Designing a nanobody against a bacterial AAA+ ATPase domain

The surface this nanobody covered, on a bacterial AAA+ ATPase domain-containing protein, was a stretch of helices bordered by loops, with charged, polar and hydrophobic side chains mixed together. All structures and effects on binding described here came from computer models of the interface, not from measurement.

Target sequence: MTKILKKYTIIPPELYVKRSADNQLQNIIDEMERPGYVLVARQMGKTNLLFNAKRELENDNRLFVYVDLSNTFEKERECYQNIVDLIIEPNENILRESIPEIISLRQLKLSPHQEYLKSLRIILNELQGDLIIILDEIDALRNCNYSDHIFAQIRSTYFARTNFPVLKKITYVLSGVIEPSDLIKDRNKSPFNIGEKIYLDDLLMRSI

Starting nanobody sequence: EVQLVESGGGLVQAGGSLRLSCVASGIDIEDDYLAWYRQPPGNERDWVATIFSDYTDYADSVKGRFTVSRDNAKNTLYLQMNSLEPEDTATYYCWDDFRYIWGQGTLVTVSS

Here is the predicted structure of the unmutated complex.
């Protein structure tokens, strides 16, 4: 089993075996009501879970964006701008009108948090369907003095739906190898309090 | 029914200090993402400081001079402004990001 799994970095769709984690993740994405958390102590096929979700669930009405947080930034604003850029740059053809608005927005003296939320609203108003942001390697944020703000911003997106219904079109999938309590000082403001932990079974592959 | 009310503004000499207060009613601010903004005369509202839980952040122009804090028992957000400069002259607003509401503002005038 272990030797067979090492043959593939990402298991091909025809050989992939769905686990309960795949069904949990699909439900979270179908509902768009709360974030999902994939937390493992060791390599347990987390990458395969995330990439299989993208290839199975992405369609004309559902855009997936993968953000690797292992490359940290000195400033909170740069981290947010990187996330926004990773949404826009691969999708310029369908987000063409958002680009000049976001450039203009970045010239204002807004907080990093406000700039990010307004950027998301601009994108979501133009985007035809739903947006799923996968934030991977979230453990890297513990080395940043702004990490609690990033997690608070994720949580606030769900509260802001009351005033901005367009934010119902976005959800987050957070992925890392350490428990939420090791990342966030204020547990009451944590997105992990409003989300669903995804339980990861052993990675399997279909026999040929 | 939800209100944010700022107070503590006034005229102060350069180098002086003021403490602004923002009293919230109809909500519990402990759970909210709160900020101070300021609007210099004839200009747009500029971000000053943010507080969420124990974490704070500041605009570069005020870092080291201004301190944001809150008292959850009094449901009040504070801005301690030290080493004031004429460029700090503005109407100061408190902002609740979860509720998307502004206070009415309090004017701070810093004279040379």
């Amino acid at each position: 089993m272990t030797k067979i799994l090492k043959k593939y970095t990402i298991i091909p769709p025809e050989l992939y075996v769905k686990r309960s984690a795949d069904n949990q993740l699909q439900n979270i994405i179908d509902e768009m009501e709360r974030p999902g958390y994939v937390l493992v102590a060791r390599q347990m096929g987390k990458t395969n879970l995330l990439f299989n979700a993208k290839r199975e669930l992405e369609n004309d009405n559902r855009l997936f964006v993968y953000v690797d947080l292992s490359n940290t930034f000195e400033k909170e604003r740069e981290c947010y701008q990187n996330i926004v850029d990773l949404i826009i740059e691969p999708n310029e053809n369908i987000l063409r009108e958002s680009i000049p608005e976001i450039i203009s927005l970045r010239q204002l003296k807004l907080s990093p948090h406000q700039e990010y939320l307004k950027s998301l609203r601009i994108i979501l108003n133009e985007l035809q369907g739903d947006l799923i942001i996968i934030l991977d390697e979230i453990d890297a944020l513990r080395n940043c003095n702004y990490s609690d703000h990033i997690f608070a911003q994720i949580r606030s997106t769900y509260f802001a739906r009351t005033n901005f219904p367009v934010l119902k079109k976005i959800t987050y999938v957070l992925s890392g190898v350490i428990e939420p309590s090791d990342l966030i000082k204020d547990r009451n403001k944590s997105p992990f309090n409003i989300g669903e932990k995804i339980y990861l079974d052993d990675l399997l592959m279909r026999s040929i | 029914e939800v209100q944010l009310v700022e107070s503590g503004g006034g005229l102060v000499q350069a180098g002086g200090s003021l403490r602004l207060s923002c009293v919230a009613s109809g909500i519990d601010i402990e759970d909210d993402y709160l900020a101070w903004y300021r609007q210099p005369p004839g200009n747009e509202r500029d971000w000053v400081a943010t507080i969420f839980s124990d974490y704070t952040d500041y605009a570069d122009s005020v870092k080291g001079r201004f301190t944001v804090s809150r008292d959850n028992a009094k449901n009040t957000l504070y801005l301690q402004m030290n080493s004031l400069e004429p460029e700090d002259t503005a109407t100061y607003y408190c902002w609740d990001d979860f509720r998307y509401i502004w206070g009415q503002g309090t004017l701070v005038t810093v004279s040379s």

Numbering ran sequentially along each chain, not by an antibody scheme. Every substitution was in the binder, and each mutant was built on and compared with the working design, the best one so far.

1. Isoleucine in place of Phe52 and phenylalanine in place of Asp57, both in CDR2, were predicted to weaken binding greatly. Phe52 had rested against the target's Ala152 and Lys189, while Asp57 sat near the like-charged target Glu76. The mutant could not be placed reliably on the target, so the loss could not be traced to either substitution.

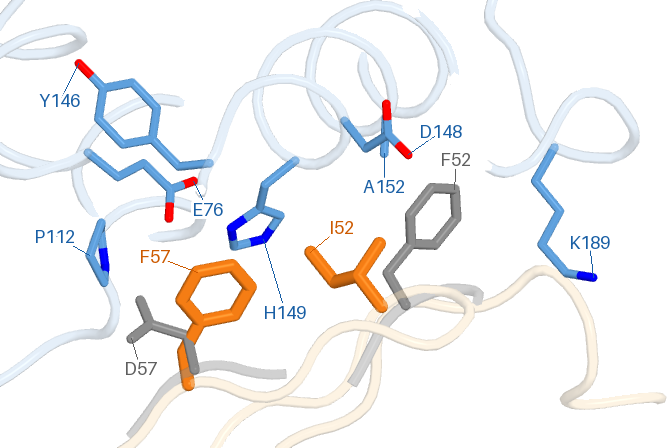
Isoleucine in place of Phe52 and phenylalanine in place of Asp57 near target Glu76, Ala152 and Lys189, with old side chains gray, new ones orange and target residues blue. Throughout, dashed lines are the polar contacts of just the one model drawn; the text counts only contacts that most of the models share.

2. With tyrosine in place of Ser53 in CDR2 and asparagine in place of Trp95 in CDR3, predicted binding was essentially unchanged. The tyrosine leaned on target Lys189, which serine had only grazed, but the asparagine gave up tryptophan's packing on target Gln114. Gain and loss may have cancelled.

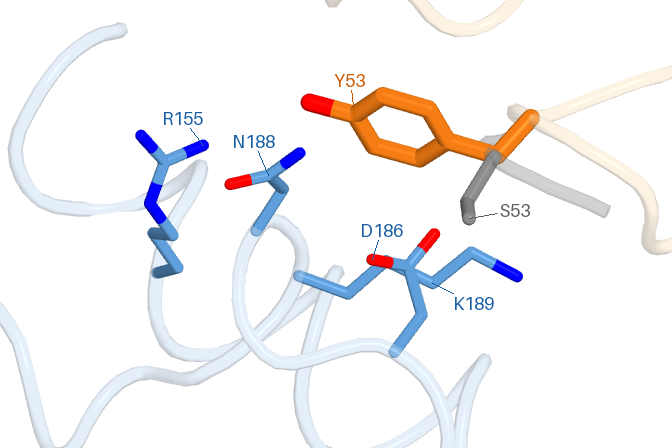
Tyrosine in place of Ser53, near target Asp186 and Lys189.

3. Tyrosine in place of both Phe52 and Phe98 had a neutral predicted effect. Tyr52 added packing on the target's Asp148 and His149 and a hydrogen bond to its Asp186. In CDR3, Tyr98 kept target Ser156 and reached Lys189. The hydroxyls seemed tolerated, but the added contacts brought no advantage.

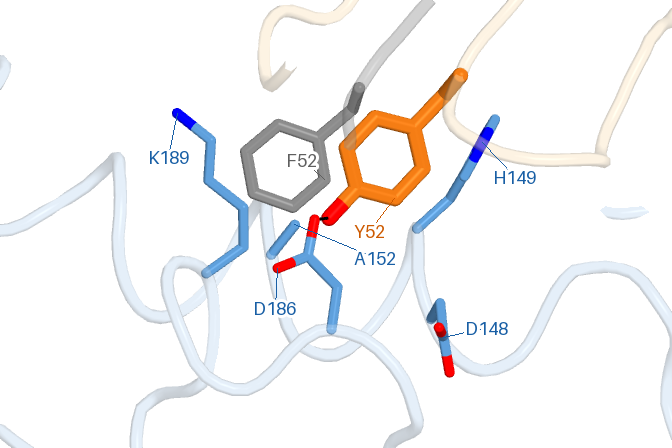
Tyrosine in place of Phe52, among target Asp148, His149, Ala152, Asp186 and Lys189.

4. Phenylalanine in place of Tyr100, in CDR3, performed about as well as the working design in silico. The ring still lay against the target's Asn163 and Phe164 and now also met its Leu117 and Ala160. This largely hydrophobic patch apparently had no need of the hydroxyl.

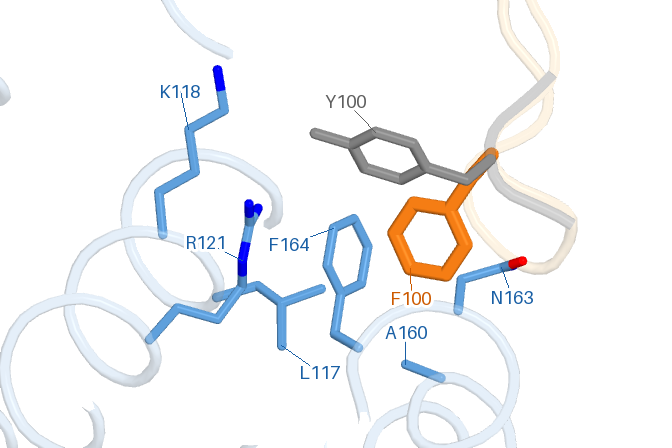
Phenylalanine in place of Tyr100, beside target Leu117, Ala160, Asn163 and Phe164.

5. Glutamate in place of Asp97, in CDR3, was predicted to strengthen binding. Aspartate had hydrogen-bonded to the target's His113 and Gln114 and packed on the histidine; glutamate packed on both and kept the bond to Gln114. The extra methylene probably let the same charge settle more comfortably among these polar groups. This became the working design.

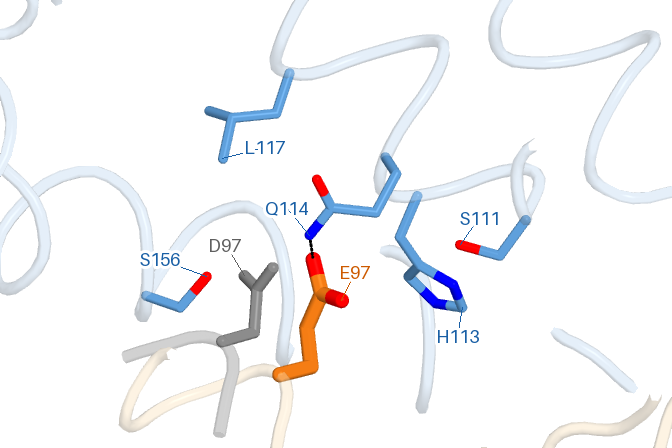
Glutamate in place of Asp97, near target Ser111, His113 and Gln114.

6. Asparagine in place of Tyr100 was expected to reduce affinity. Tyrosine had packed against target Phe164, which the short amide hardly reached, and the binder's Asp31 also lost its backbone hydrogen bond to target Lys189. A small polar group was probably a poor substitute for ring-to-ring contact.

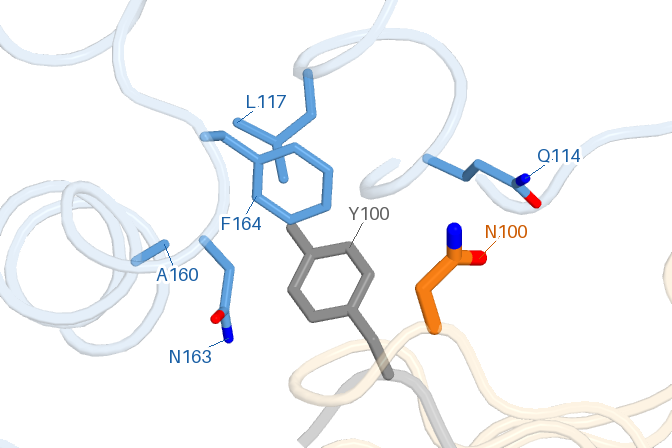
Asparagine in place of Tyr100, near target Asn163 and Phe164.

7. The mutant with phenylalanine in place of Ile51 and glycine in place of Phe98 underperformed in silico. Neither residue at position 51, in CDR2, made lasting contact with the target, whereas glycine abandoned Phe98's packing on the target's Ser156 and Lys189. The missing ring was the likelier cause, although it was not tested alone.

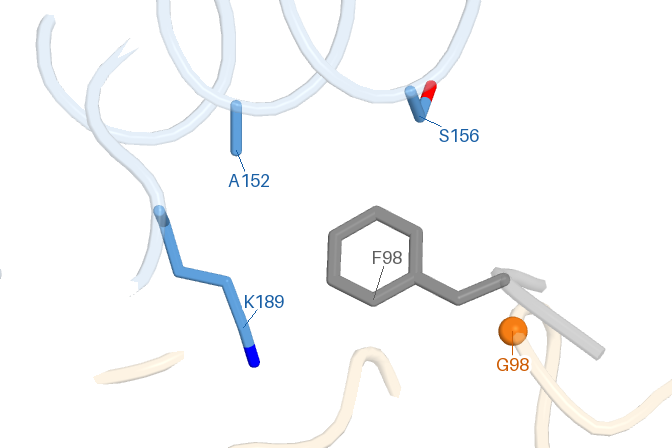
Glycine in place of Phe98, facing target Ala152, Ser156 and Lys189.

8. Glutamate in place of Asp31, in CDR1, together with phenylalanine in place of Ile51, improved predicted binding. Glu31 kept the backbone hydrogen bond to target Lys189 and no longer sat close to the negative target Asp186. Relief of that repulsion may have helped, but so might an indirect effect of Phe51, which again stayed clear of the target. Both were carried forward.

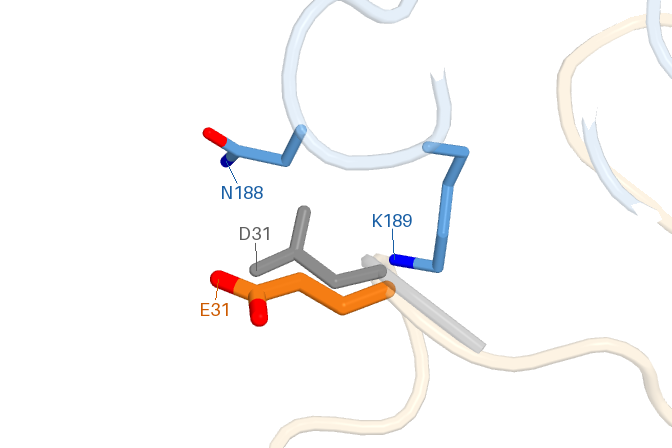
Glutamate in place of Asp31, beside target Asn188 and Lys189.

9. For tryptophan in place of Tyr100, the predicted effect was negative. The larger ring kept target Phe164 and added Leu117 and Ala160, yet the binder's Glu97 lost a hydrogen bond it had been making to target Ser111. The extra bulk may have nudged CDR3 out of position.

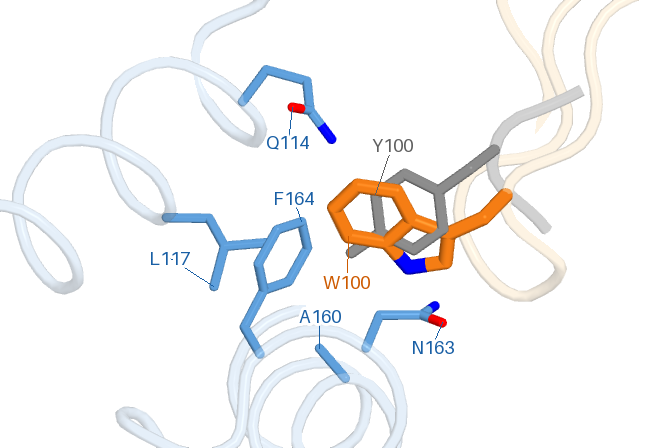
Tryptophan in place of Tyr100, against target Leu117, Ala160 and Phe164.

10. With isoleucine in place of Thr50, in CDR2, and lysine in place of Glu97, predicted binding was sharply reduced, and no dependable bound arrangement emerged. Thr50 had only brushed the target, but Glu97 had hydrogen-bonded to its Ser111 and His113. Lysine reverses the charge and cannot accept such bonds, making it the stronger suspect, though the isoleucine could have contributed.

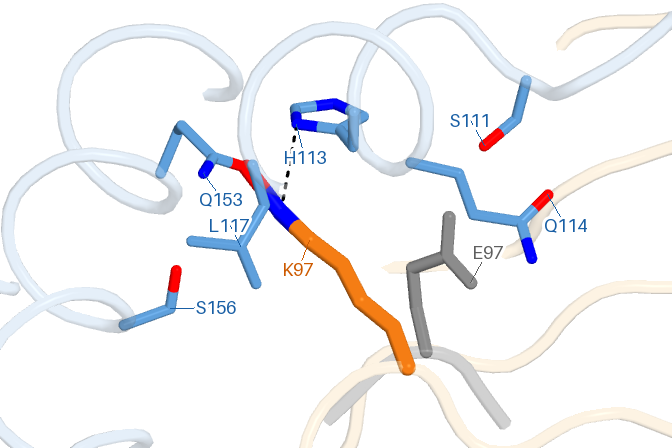
Lysine in place of Glu97, near target Ser111, His113 and Gln114.

11. Arginine in place of Tyr55, in CDR2, and threonine in place of Glu97 were expected to reduce affinity severely. Tyr55 had hydrogen-bonded to target Glu76 and lain across Asn145, Tyr146 and His149; arginine held only Asn145, through packing and a bond to its backbone. Threonine still touched target His113 but lost both of glutamate's hydrogen bonds. Two sites had been thinned at once.

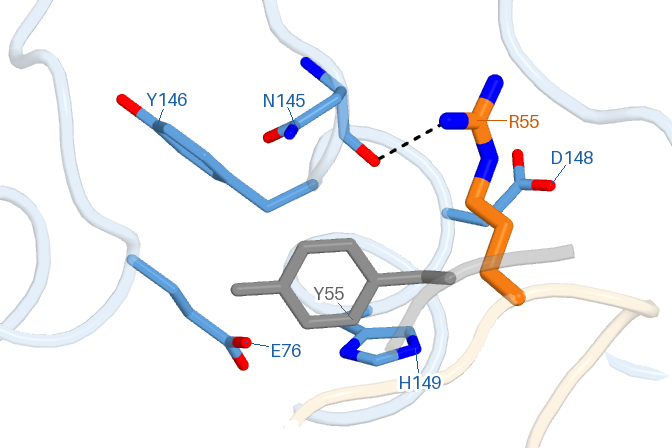
Arginine in place of Tyr55, near target Glu76, Asn145, Tyr146 and His149.

12. Asparagine in place of Glu31 was predicted to weaken binding. It still hydrogen-bonded to target Lys189, though no longer through the backbone, and the binder's Glu97 lost its bond to target Ser111. A neutral amide presumably complemented the positive lysine less well than an acid did.

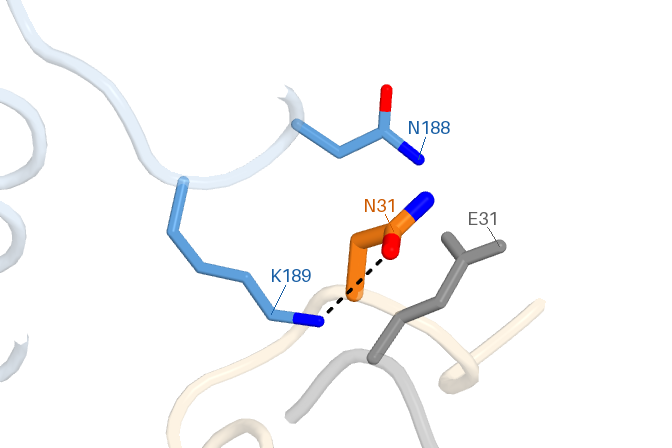
Asparagine in place of Glu31, beside target Asn188 and Lys189.

13. Tyrosine in place of Phe52, paired with glutamine in place of Tyr100, underperformed in silico. Tyr52 kept the target's His149 and Ala152 but let go of Asp148 and Lys189, while Gln100 still touched target Phe164. Since Tyr52 had been tolerated in mutant 3 and an amide at position 100 had fared poorly in mutant 6, suspicion fell mainly on the glutamine.

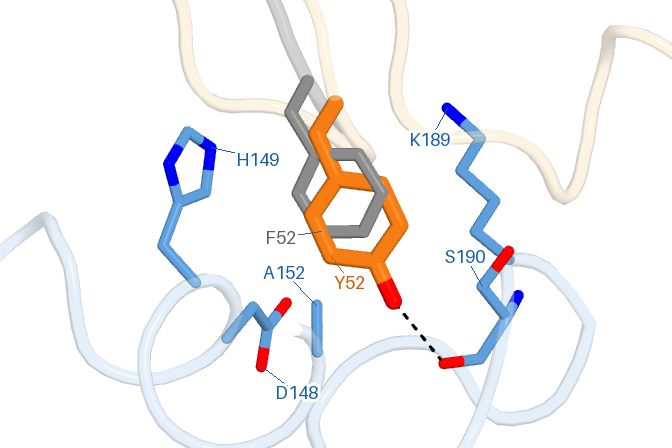
Tyrosine in place of Phe52, near target Asp148, His149, Ala152 and Lys189.

14. Aspartate in place of Glu31 and methionine in place of Tyr33, both in CDR1, were expected to enhance affinity. The restored aspartate kept the backbone bond to target Lys189, and methionine packed on the target's His113 and His149 as tyrosine had. Elsewhere in the binder, Ser53 gained a hydrogen bond to target Asp148 and Glu97 lost one to His113. A flexible chain may have fitted the histidines better than a ring, but the contacts did not settle this. The mutant became the working design.

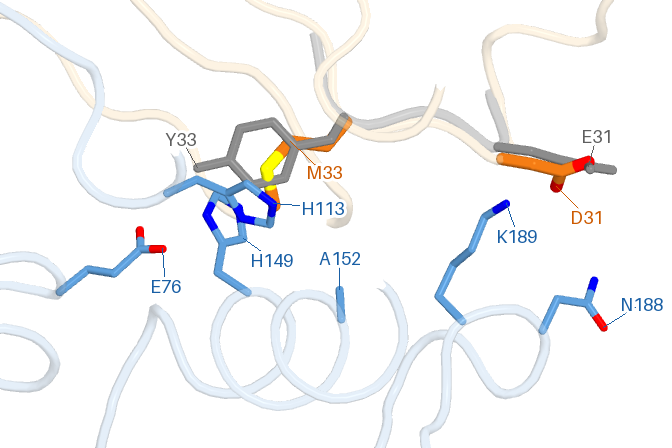
Methionine in place of Tyr33 and aspartate in place of Glu31, near target His113, His149 and Lys189.

15. Serine in place of Tyr55 left predicted binding much as it was. Packing on the target's Asn145, Tyr146 and His149 gave way to a hydrogen bond with the Asn145 backbone. Meanwhile, the binder's framework residues Asp46 and Asp60 formed salt bridges with target Lys109 and Lys75, respectively, perhaps compensating. The ring thus appeared dispensable.

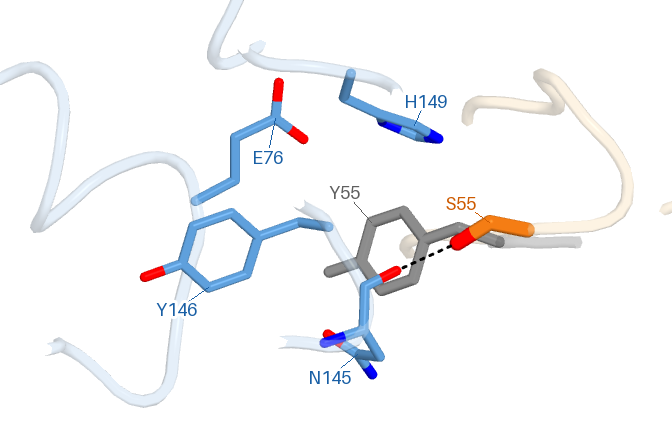
Serine in place of Tyr55, near target Asn145, Tyr146 and His149.

16. Phenylalanine in place of Met33 had a negative predicted effect. It touched both target histidines, His113 and His149, and added Ala152, while the binder's Glu97 switched its hydrogen bond from target Ser111 to His113. This supported the idea that a rigid ring suited the site less well than methionine, despite its wider contact.

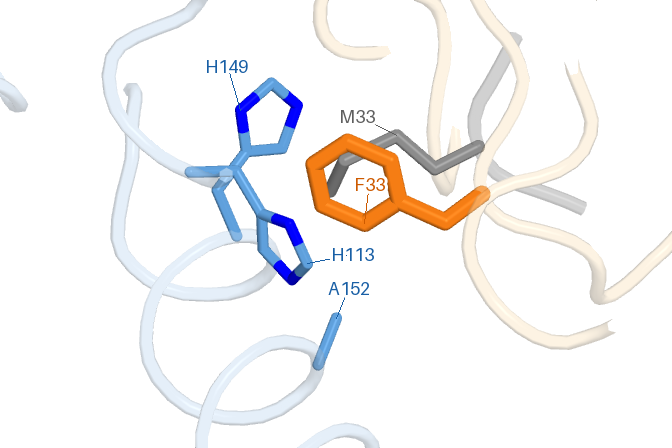
Phenylalanine in place of Met33, among target His113, His149 and Ala152.

17. The mutant with alanine in place of Glu97 and tyrosine in place of Phe98 underperformed by a wide margin in silico. Alanine stayed against target His113 but could not bond to Ser111, and Tyr98 kept target Ser156 while losing His113 and Ala152. The binder's Phe52 and Ser53 also lost hydrogen bonds. Tyr98 had been tolerated in mutant 3, so removing the carboxylate was the more plausible cause.

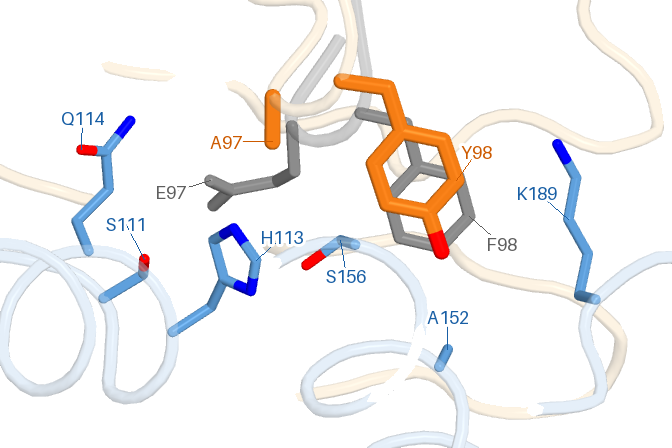
Alanine in place of Glu97 and tyrosine in place of Phe98, near target Ser111, His113, Ala152 and Ser156.

18. Histidine in place of Tyr55 and phenylalanine in place of Tyr100 outperformed the working design in silico. His55 retained the packing on the target's Asn145, Tyr146 and His149 and added a backbone hydrogen bond to His149. Phe100 extended its contact from the target's Leu117 and Phe164 to Ala160 and Asn163, and the two framework salt bridges reappeared. Phe100 alone had been neutral in an earlier background, so the gain may have come from the histidine or from the pair. Both were kept.

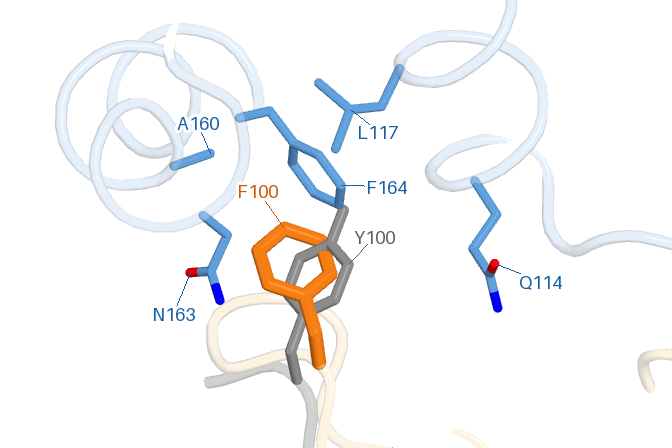
Phenylalanine in place of Tyr100, against target Leu117, Ala160, Asn163 and Phe164.

Mutant 18 was the best design overall, with a confidently modelled interface and far stronger predicted binding than the start. It differed from the start at Met33, Phe51, His55, Glu97 and Phe100.

Final nanobody sequence: EVQLVESGGGLVQAGGSLRLSCVASGIDIEDDMLAWYRQPPGNERDWVATFFSDHTDYADSVKGRFTVSRDNAKNTLYLQMNSLEPEDTATYYCWDEFRFIWGQGTLVTVSS

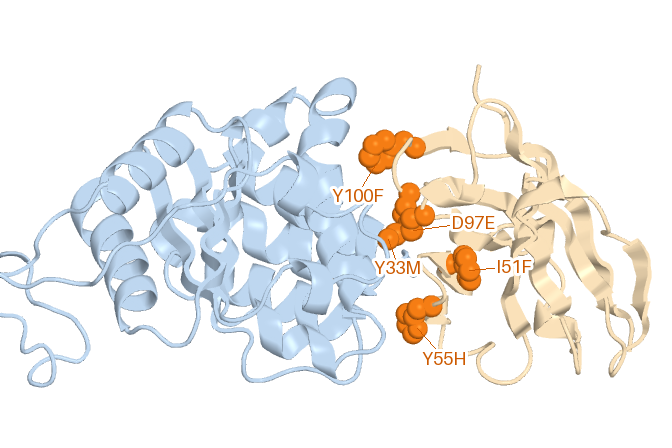
The whole final complex, with the target pale blue, the binder pale orange and side chains that differ from the start as orange spheres.

What, then, did this target want from a binder? The predictions favored glutamate at binder position 97, beside the target's Ser111, His113 and Gln114, and flexible methionine at 33, against its two histidines. They favored an acid at 31, near target Lys189, and aromatic rings at 52 and 98, around target Ala152. Position 100 did best with phenylalanine or tyrosine against target Phe164, while 55 was more forgiving, accepting histidine, tyrosine or serine. The binder's framework, never varied, supplied further contacts through Tyr37, Asp46, Trp47 and Asp60.

The predictions argued against amides or tryptophan at 100, asparagine at 31 and phenylalanine at 33. Above all, they discouraged giving up the acid at 97: every mutant that did so fared far worse, although each also carried a second substitution.